Engineer: The target is a FecR protein domain-containing protein from Pseudomonadota: MKRLFLPLCVGFGLTLSTAPFADDSVIGYIKTSTDETAIIEAGNKSKAGLGSAVHVGDIIKTDANGSAGLTLKDNTVLSIGPNTELKIEAYQFLPEQDRLELNASLLSGTLHYISGVIAKLKPEAVRLNTPTGVIAVRGTRFLVKIAE

The starting design is an 81-residue minibinder: GVIVRPNNPDGFLIKDKYYDEITGEEFNIIFNEDDDEKLLMLLMPVDDDEPVSEEQIKHEFKLLEKLEKKYLKIYEEYKSQ

Folding the sequences together gives this model.
């Protein structure tokens, strides 16, 4: 070392962001959507697009020409067709804390369900409610339609 | 598979199997209809350990529509007896 003073490599704490993962409330994202897809969150309707965040309590809604796909953090895939109303009632994916839950309601329309990690670890933690009955998951995927 | 607890057990119920010659897949089908209640239809693949592509998801939505039309026709004929 030829000099007593090196350039100060200051790991200056002022450049560290103090924005922790405060938004752990995100449970998944829209991966595909048509223009006729909406997210209703706390009564506020907004257009759903690629990368839209989904939270517990959100309603994903399509009209007669709509479709959408969303992937939850546990890799559950929910694809919906036209005239569909899907609500995420409850969701937990903290396997190290043994907190596993997926509770959804298909109020109308069509759903293609593909199991993720929650269903693989604890199939009884997954429920799909419909106006005509409750669907308990015991396989890797299914299609369901609820119609007038 | 899937377990269903219908709210109206007295509705018109079809339990069927369907072989899709295009994809080589077989489905267990539940169709439950009552004019006073909402329709419930389920397609459950018999062998469901394969990955599913977006193209297959789209195909299966179309299959669902085709089969719904078939079972609704059977239901309407049943009601007319």
């Amino acid at each position: 070392m030829k000099r007593l003073f090196l350039p100060l490599c200051v790991g200056f704490g002022l450049t560290l962001s103090t924005a922790p993962f405060a938004d752990d409330s995100v449970i998944g994202y829209i991966k595909t959507s048509t223009d006729e897809t909406a997210i209703i969150e706390a009564g506020n309707k907004s257009k759903a697009g690629l990368g839209s965040a989904v939270h517990v309590g959100d309603i994903i809604k399509t009209d007669a020409n709509g479709s959408a796909g969303l992937t939850l953090k546990d890799n559950t895939v929910l694809s919906i067709g036209p005239n569909t109303e899907l609500k995420i009632e409850a969701y937990q994916f903290l396997p190290e804390q043994d907190r596993l839950e997926l509770n959804a309601s298909l109020l109308s329309g069509t759903l293609h369900y593909i199991s993720g990690v929650i269903a693989k670890l604890k199939p009884e933690a997954v429920r799909l409610n419909t106006p005509t009955g409750v669907i308990a998951v015991r396989g890797t995927r299914f299609l369901v339609k609820i119609a007038e | 598979g899937v377990i269903v607890r219908p709210n109206n057990p007295d509705g018109f119920l079809i339990k069927d199997k369907y072989y899709d010659e295009i994809t080589g897949e077989e489905f267990n089908i539940i169709f439950n209809e009552d004019d006073d209640e909402k329709l419930l239809m389920l397609l459950m693949p018999v062998d469901d350990d394969e990955p599913v592509s977006e193209e297959q998801i789209k195909h299966e939505f179309k299959l669902l529509e085709k089969l719904e039309k078939k079972y609704l026709k059977i239901y309407e004929e049943y009601k007319s007896q």

How does it sit?

Analyst: Every structure and outcome here is computed rather than measured. The binder's first strand pairs with the target around V134 and A136, and its fourth strand with target L143, K145 and A147. Its helix lies across target H112 and L143.

Engineer: Take L43F, E54R, E60M and L64E. Binder E60 bonds to target H112 and R141, L43 and L64 touch target L143, and E54 grazes target T32. Your verdict?

Analyst: Unfavourable; predicted binding drops. E64 gains a salt bridge to target K145, but M60 only packs. Losing E60's polar bonds may contribute, though no edit is isolated.

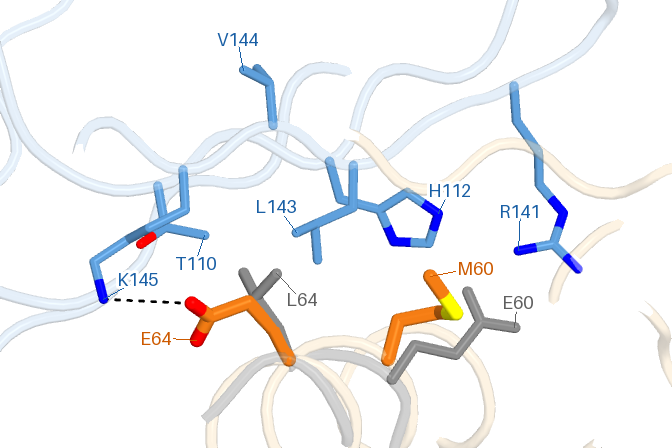
E60M and L64E near target H112, R141, L143 and K145, with old side chains gray, new ones orange and target residues blue. Only one of the repeated predictions is pictured each time, with dashes for its possible hydrogen bonds; the text goes by what most predictions agree on, which may be fewer bonds.

Engineer: Binder V2 rests on target I135 and F142. Is V2I a stronger binder?

Analyst: No, it's predicted to bind about as well. I2 retains only target F142, so the extra carbon apparently adds little.

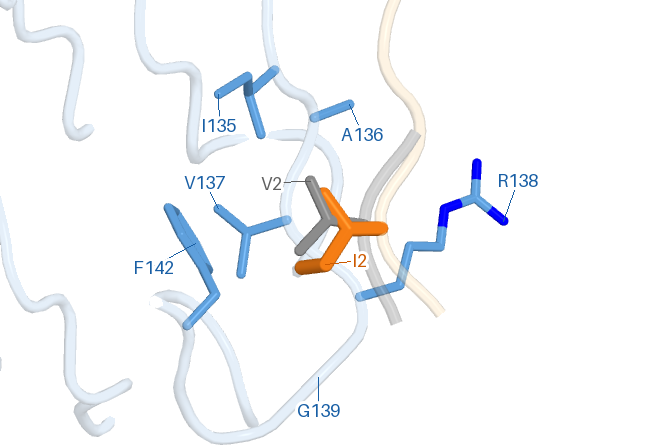
V2I near target I135 and F142.

Engineer: Are I29V, N32I, K38R and M44D likely to hurt? Binder K38 meets target P131 and E148, M44 brushes target F142, and the others have no lasting contact.

Analyst: No, they should help, making this the working design. I32 packs against target T132, R38 pairs with target A147, and D44 forms a salt bridge with target R141. The fourth strand slips by one residue, turning L39 into L40's former place. Added packing and charge pairing may both help, but the credit is shared.

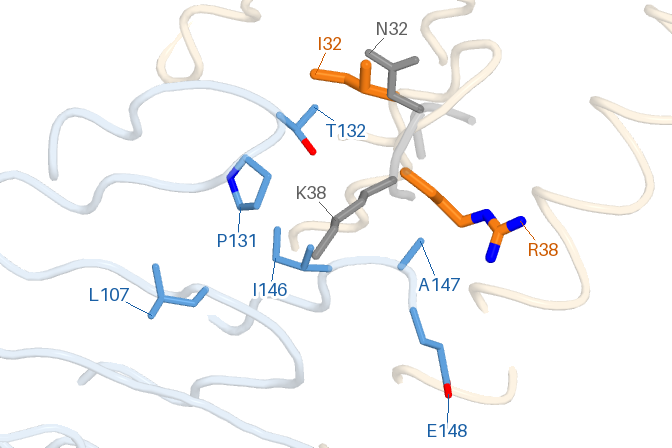
K38R and N32I near target P131, T132 and A147.

Engineer: Next come L40Q, M41L, E65W and E68A. Binder L40, E65 and E68 reach target K145, E65 only faintly, while M41 touches target I135 and F142. Less sticky?

Analyst: Yes, much less in the prediction. The pose shifts, Q40 and L41 leave the interface, W65 meets target G81, and A68 meets target H112 and L143. Disrupted strand pairing and E68's lost salt bridge are plausible causes.

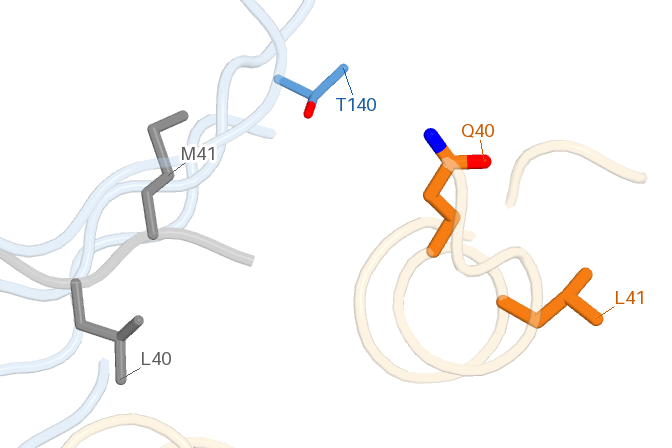
M41L and L40Q with target T140, the old binder overlaid on the new pose.

Engineer: Binder V52, in a loop, touches target I114 and R141. Is V52M likely to strengthen binding?

Analyst: No, it probably weakens it greatly. M52 trades target I114 for H112, and binder F27 loses its target contacts. This spot seems to suit a compact, branched side chain.

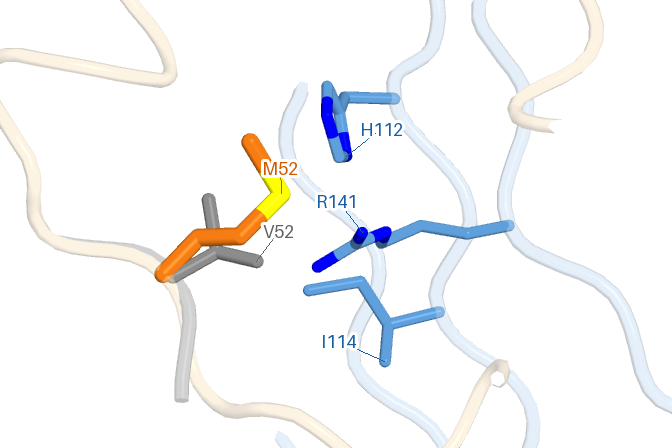
V52M near target H112, I114 and R141.

Engineer: Binder L43 only skims target R141 and F142. How do you judge L43A?

Analyst: Neutral; predicted binding is flat. Alanine skims the same residues, suggesting the leucine contributes little in this arrangement.

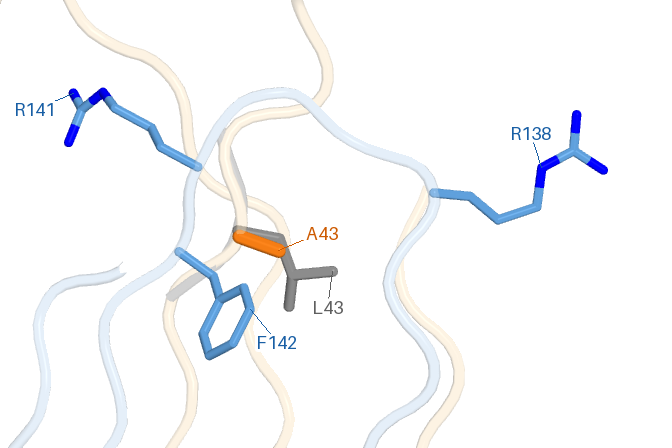
L43A near target R141 and F142.

Engineer: Do L39Q, L40A, E60W and L64Y make a stronger binder? Binder L39 nestles against target T132, V144 and I146, L40 pairs with target K145, E60 bonds to target H112 and R141, and L64 touches target T110, L143 and K145.

Analyst: No, a far weaker one is predicted. Q39 moves to target A147, and A40 reaches only target T132. W60 and Y64 still pack, but E60's salt bridge disappears. Stripping leucines from the hydrophobic patch probably contributes.

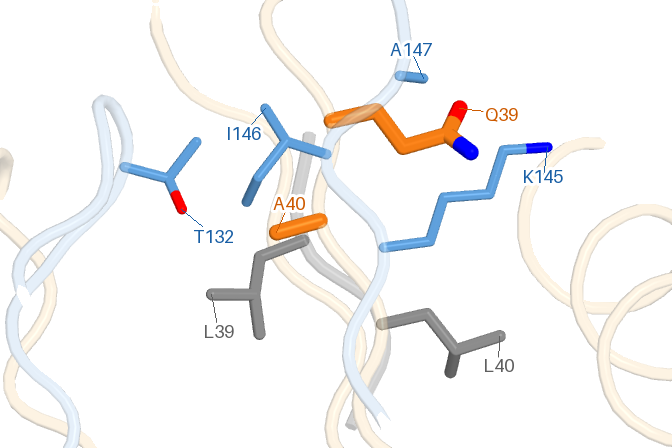
L39Q and L40A near target T132, I146 and A147, the old binder overlaid on the new pose.

Engineer: Would R38K, M41F, L43I and D44M hurt? Binder R38 pairs with target A147, M41 and L43 lie by target F142, and D44 bonds to target R141.

Analyst: No, the interaction probably stays the same. The original strand alignment returns, with F41 and I43 pairing with target K145 and L143. M44 touches target F142, and K38's salt bridge to target E148 may offset the loss of D44's.

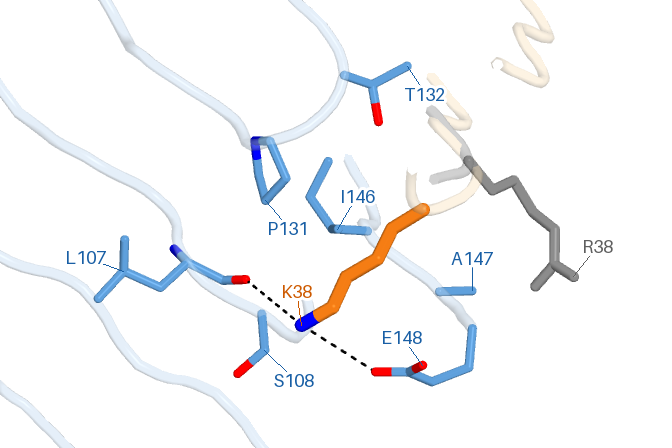
R38K near target P131, I146 and E148, the old binder overlaid on the new pose.

Engineer: Back to binder L43, at the fringe of target R141 and F142. Is L43W less sticky?

Analyst: No, equally sticky in the model. W43 packs against target F142 while binder D44 loses its backbone bond to target R141, possibly an even trade.

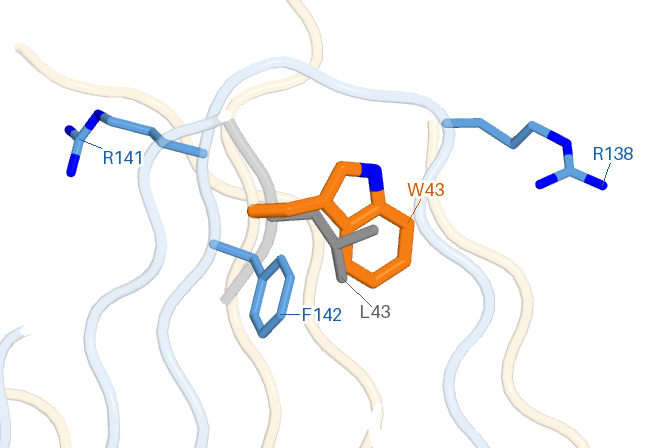
L43W near target R141 and F142.

Engineer: Will L42I, L43P, D48N and E54K strengthen binding? Binder L42 pairs with target L143, L43 skims target F142, D48 grazes target T140, and E54 touches target T32.

Analyst: No, they probably weaken it. I42 keeps its pairing, but N48 and K54 lose contact, and binder E25 loses its salt bridge to target R141. Proline, lacking a backbone NH, may also distort the strand.

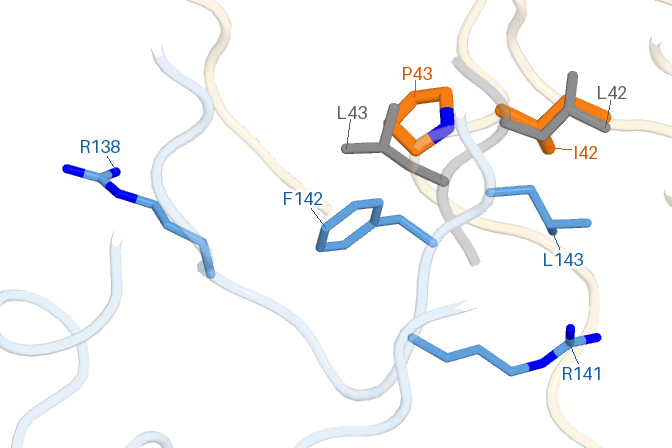
L42I and L43P near target R141, F142 and L143.

Engineer: Binder L64 lies against target T110, L143 and K145. Your call on L64V?

Analyst: Neutral; modelled binding holds level. Valine gives up target T110 but keeps the others, which apparently suffices.

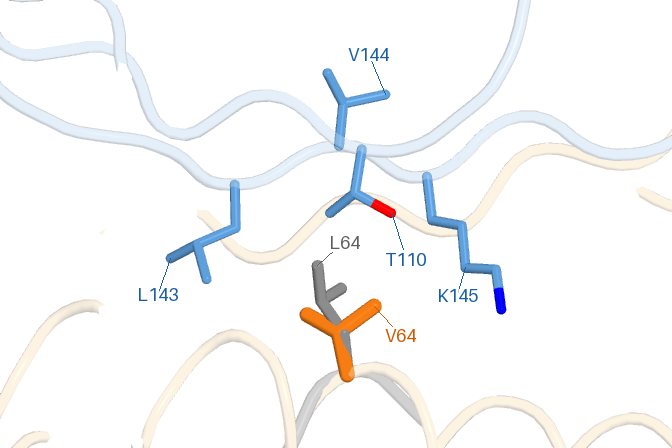
L64V near target T110, L143 and K145.

Engineer: Binder E37 touches target P131 and hydrogen-bonds to the backbone of target T132. Does E37I bind more strongly?

Analyst: No, it's predicted to be weaker. Isoleucine packs against both, but its side chain cannot hydrogen-bond, which may explain the drop.

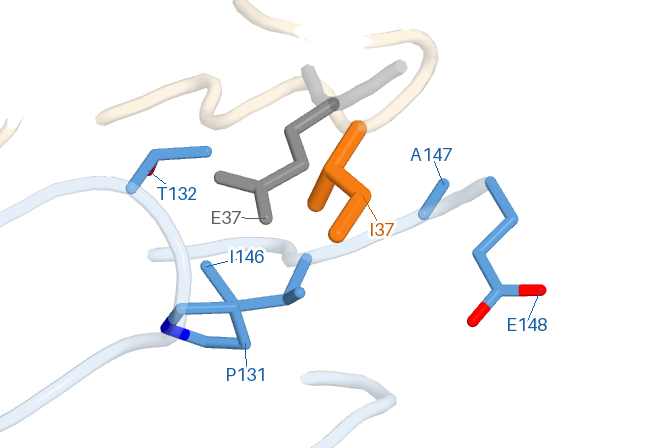
E37I near target P131 and T132.

Engineer: Binder E60 has a hydrogen bond to target H112 and a salt bridge to target R141. Is E60Q likely to hurt?

Analyst: Yes, it likely does. Glutamine keeps the hydrogen bond but loses the salt bridge, and although binder D48 picks up target R141, that seems insufficient. With size nearly unchanged, charge looks important, consistent with the variants carrying M60 and W60.

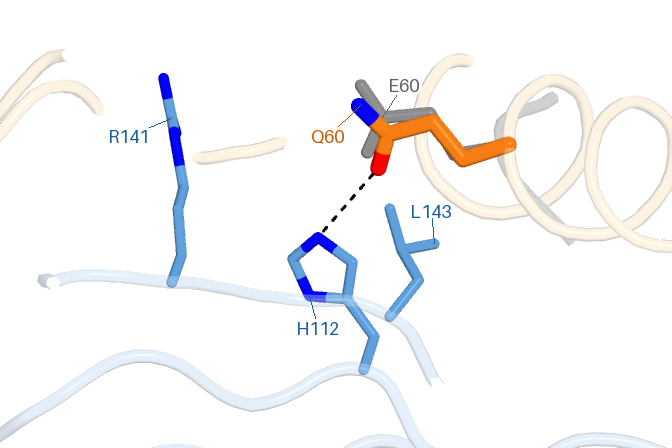
E60Q near target H112, R141 and L143.

Engineer: Consider N7H, F27L, L43M and D47E. Binder N7 bonds to target P131 and T132, F27 touches target R141 and L143, L43 skims target F142, and D47 touches target T140. Does stickiness fall?

Analyst: Yes, the model has it less sticky. H7 bonds to target T130 and T132, M43 packs against target F142, and E47 stays put. L27 loses contact and binder D44 loosens from target R141, so thinner packing there may contribute.

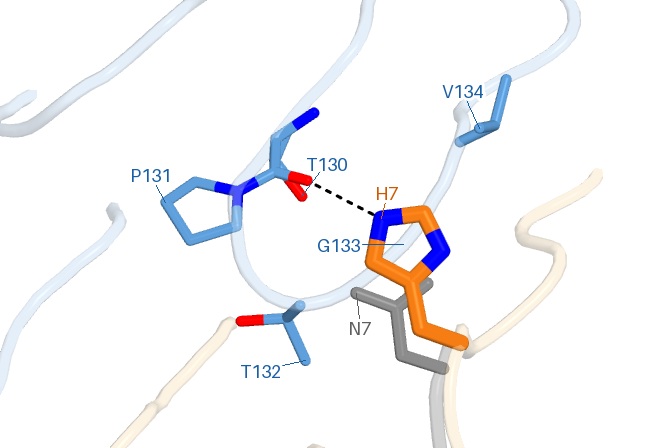
N7H near target T130, P131, T132 and G133.

Engineer: Could R5L, L39Y, F61I and L64W strengthen binding? Binder R5 pairs with target V134, L39 sits against target V144 and I146, F61 spans target S79 to G81 and T110 to H112, and L64 touches target L143.

Analyst: No, they probably weaken it severely. No reliable complex emerges, so contacts cannot explain it. Crowding at binder 39 and 64, or losing F61's broad ring, are only guesses.

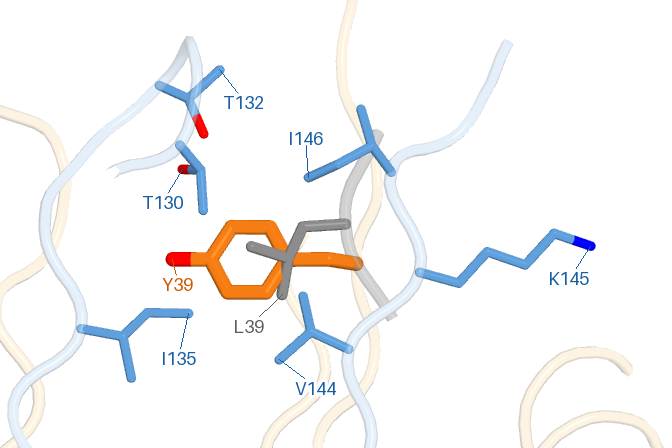
L39Y near target T132, V144 and I146.

Engineer: Binder M41 rests against target I135 and F142. What is your verdict on M41L alone?

Analyst: Favourable; predicted binding rises, and this becomes the working design. The strand resumes its original alignment: L41 pairs with target K145, L40 fills the patch at target V144 and I146, and binder V2 regains target I135 and F142. Leucine may settle this arrangement, though alignment alone seems insufficient, since the M41F variant also restored it. The earlier collapse involving M41L probably reflects its companion edits.

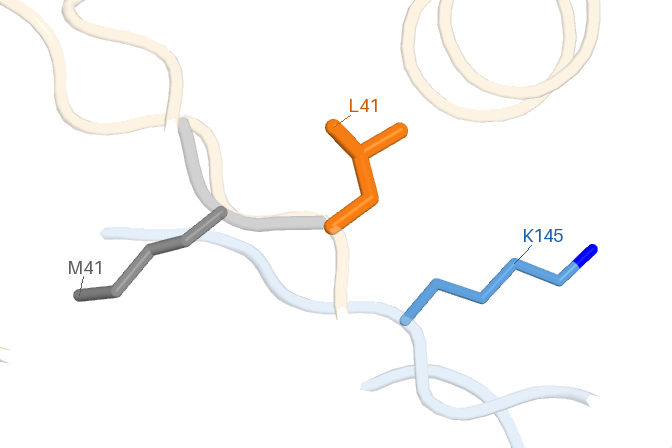
M41L near target K145, the old binder overlaid on the new pose.

Engineer: Is the N7S, L40E, L41D and L43Y variant stronger? Binder N7 bonds to target P131 and T132, L40 fills that patch, and L41 and L43 pair with target K145 and L143.

Analyst: No, it's predicted to be far weaker, with no trustworthy placement. Burying acids along a hydrophobic strand is costly, which could explain it, though the edits come together.

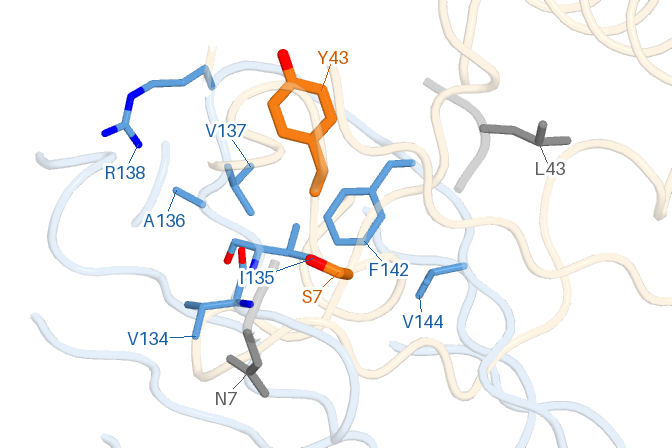
N7S and L43Y with target V134, I135 and F142, the variant overlaid on the earlier design's pose.

Engineer: Binder I3 pairs with target A136 and touches target R138. Would I3E hurt?

Analyst: No, the interaction probably holds steady. The backbone pairing survives, and a salt bridge to target R138 replaces packing, apparently an even exchange.

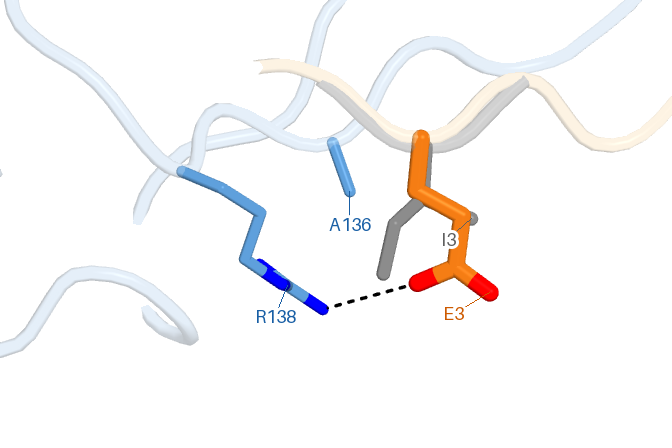
I3E near target A136 and R138.

Engineer: Which design comes out best?

Analyst: The one carrying I29V, N32I, K38R, M41L and M44D, predicted to bind better than the start, with a confidently modelled interface: GVIVRPNNPDGFLIKDKYYDEITGEEFNVIFIEDDDERLLLLLDPVDDDEPVSEEQIKHEFKLLEKLEKKYLKIYEEYKSQ

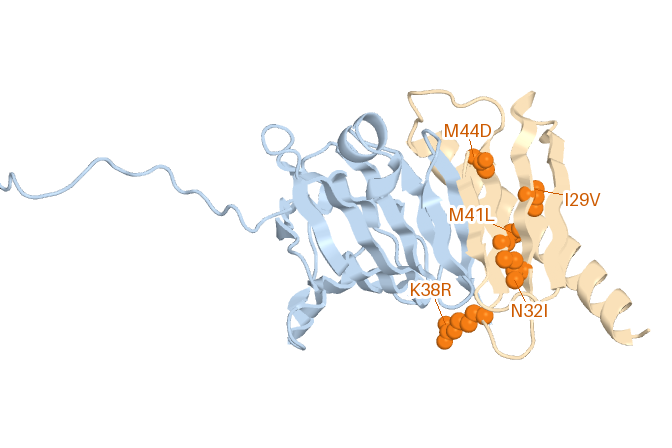
The final complex, with the target pale blue, the binder pale orange and side chains differing from the start as orange spheres.

Engineer: What does this target want from a binder?

Analyst: The predictions favour backbone pairing on two fronts, with target V134 and A136, and with target L143, K145 and A147. They favour leucines along binder 39 to 42, with L40 and L42 covering target I135, F142, V144 and I146. They also favour compact V52 beside target I114 and negatively charged E60 between target H112 and R141. Binder F61 and N7 make broad contacts, though neither is varied alone, and E37 is preferred to isoleucine in the slipped alignment.

Binder positions 2, 3, 43 and 64 tolerate the single edits tried. The predictions argue against lengthening V52 to methionine or neutralising E60 and, less certainly because those edits come in groups, against polar residues or proline in the fourth strand's hydrophobic core.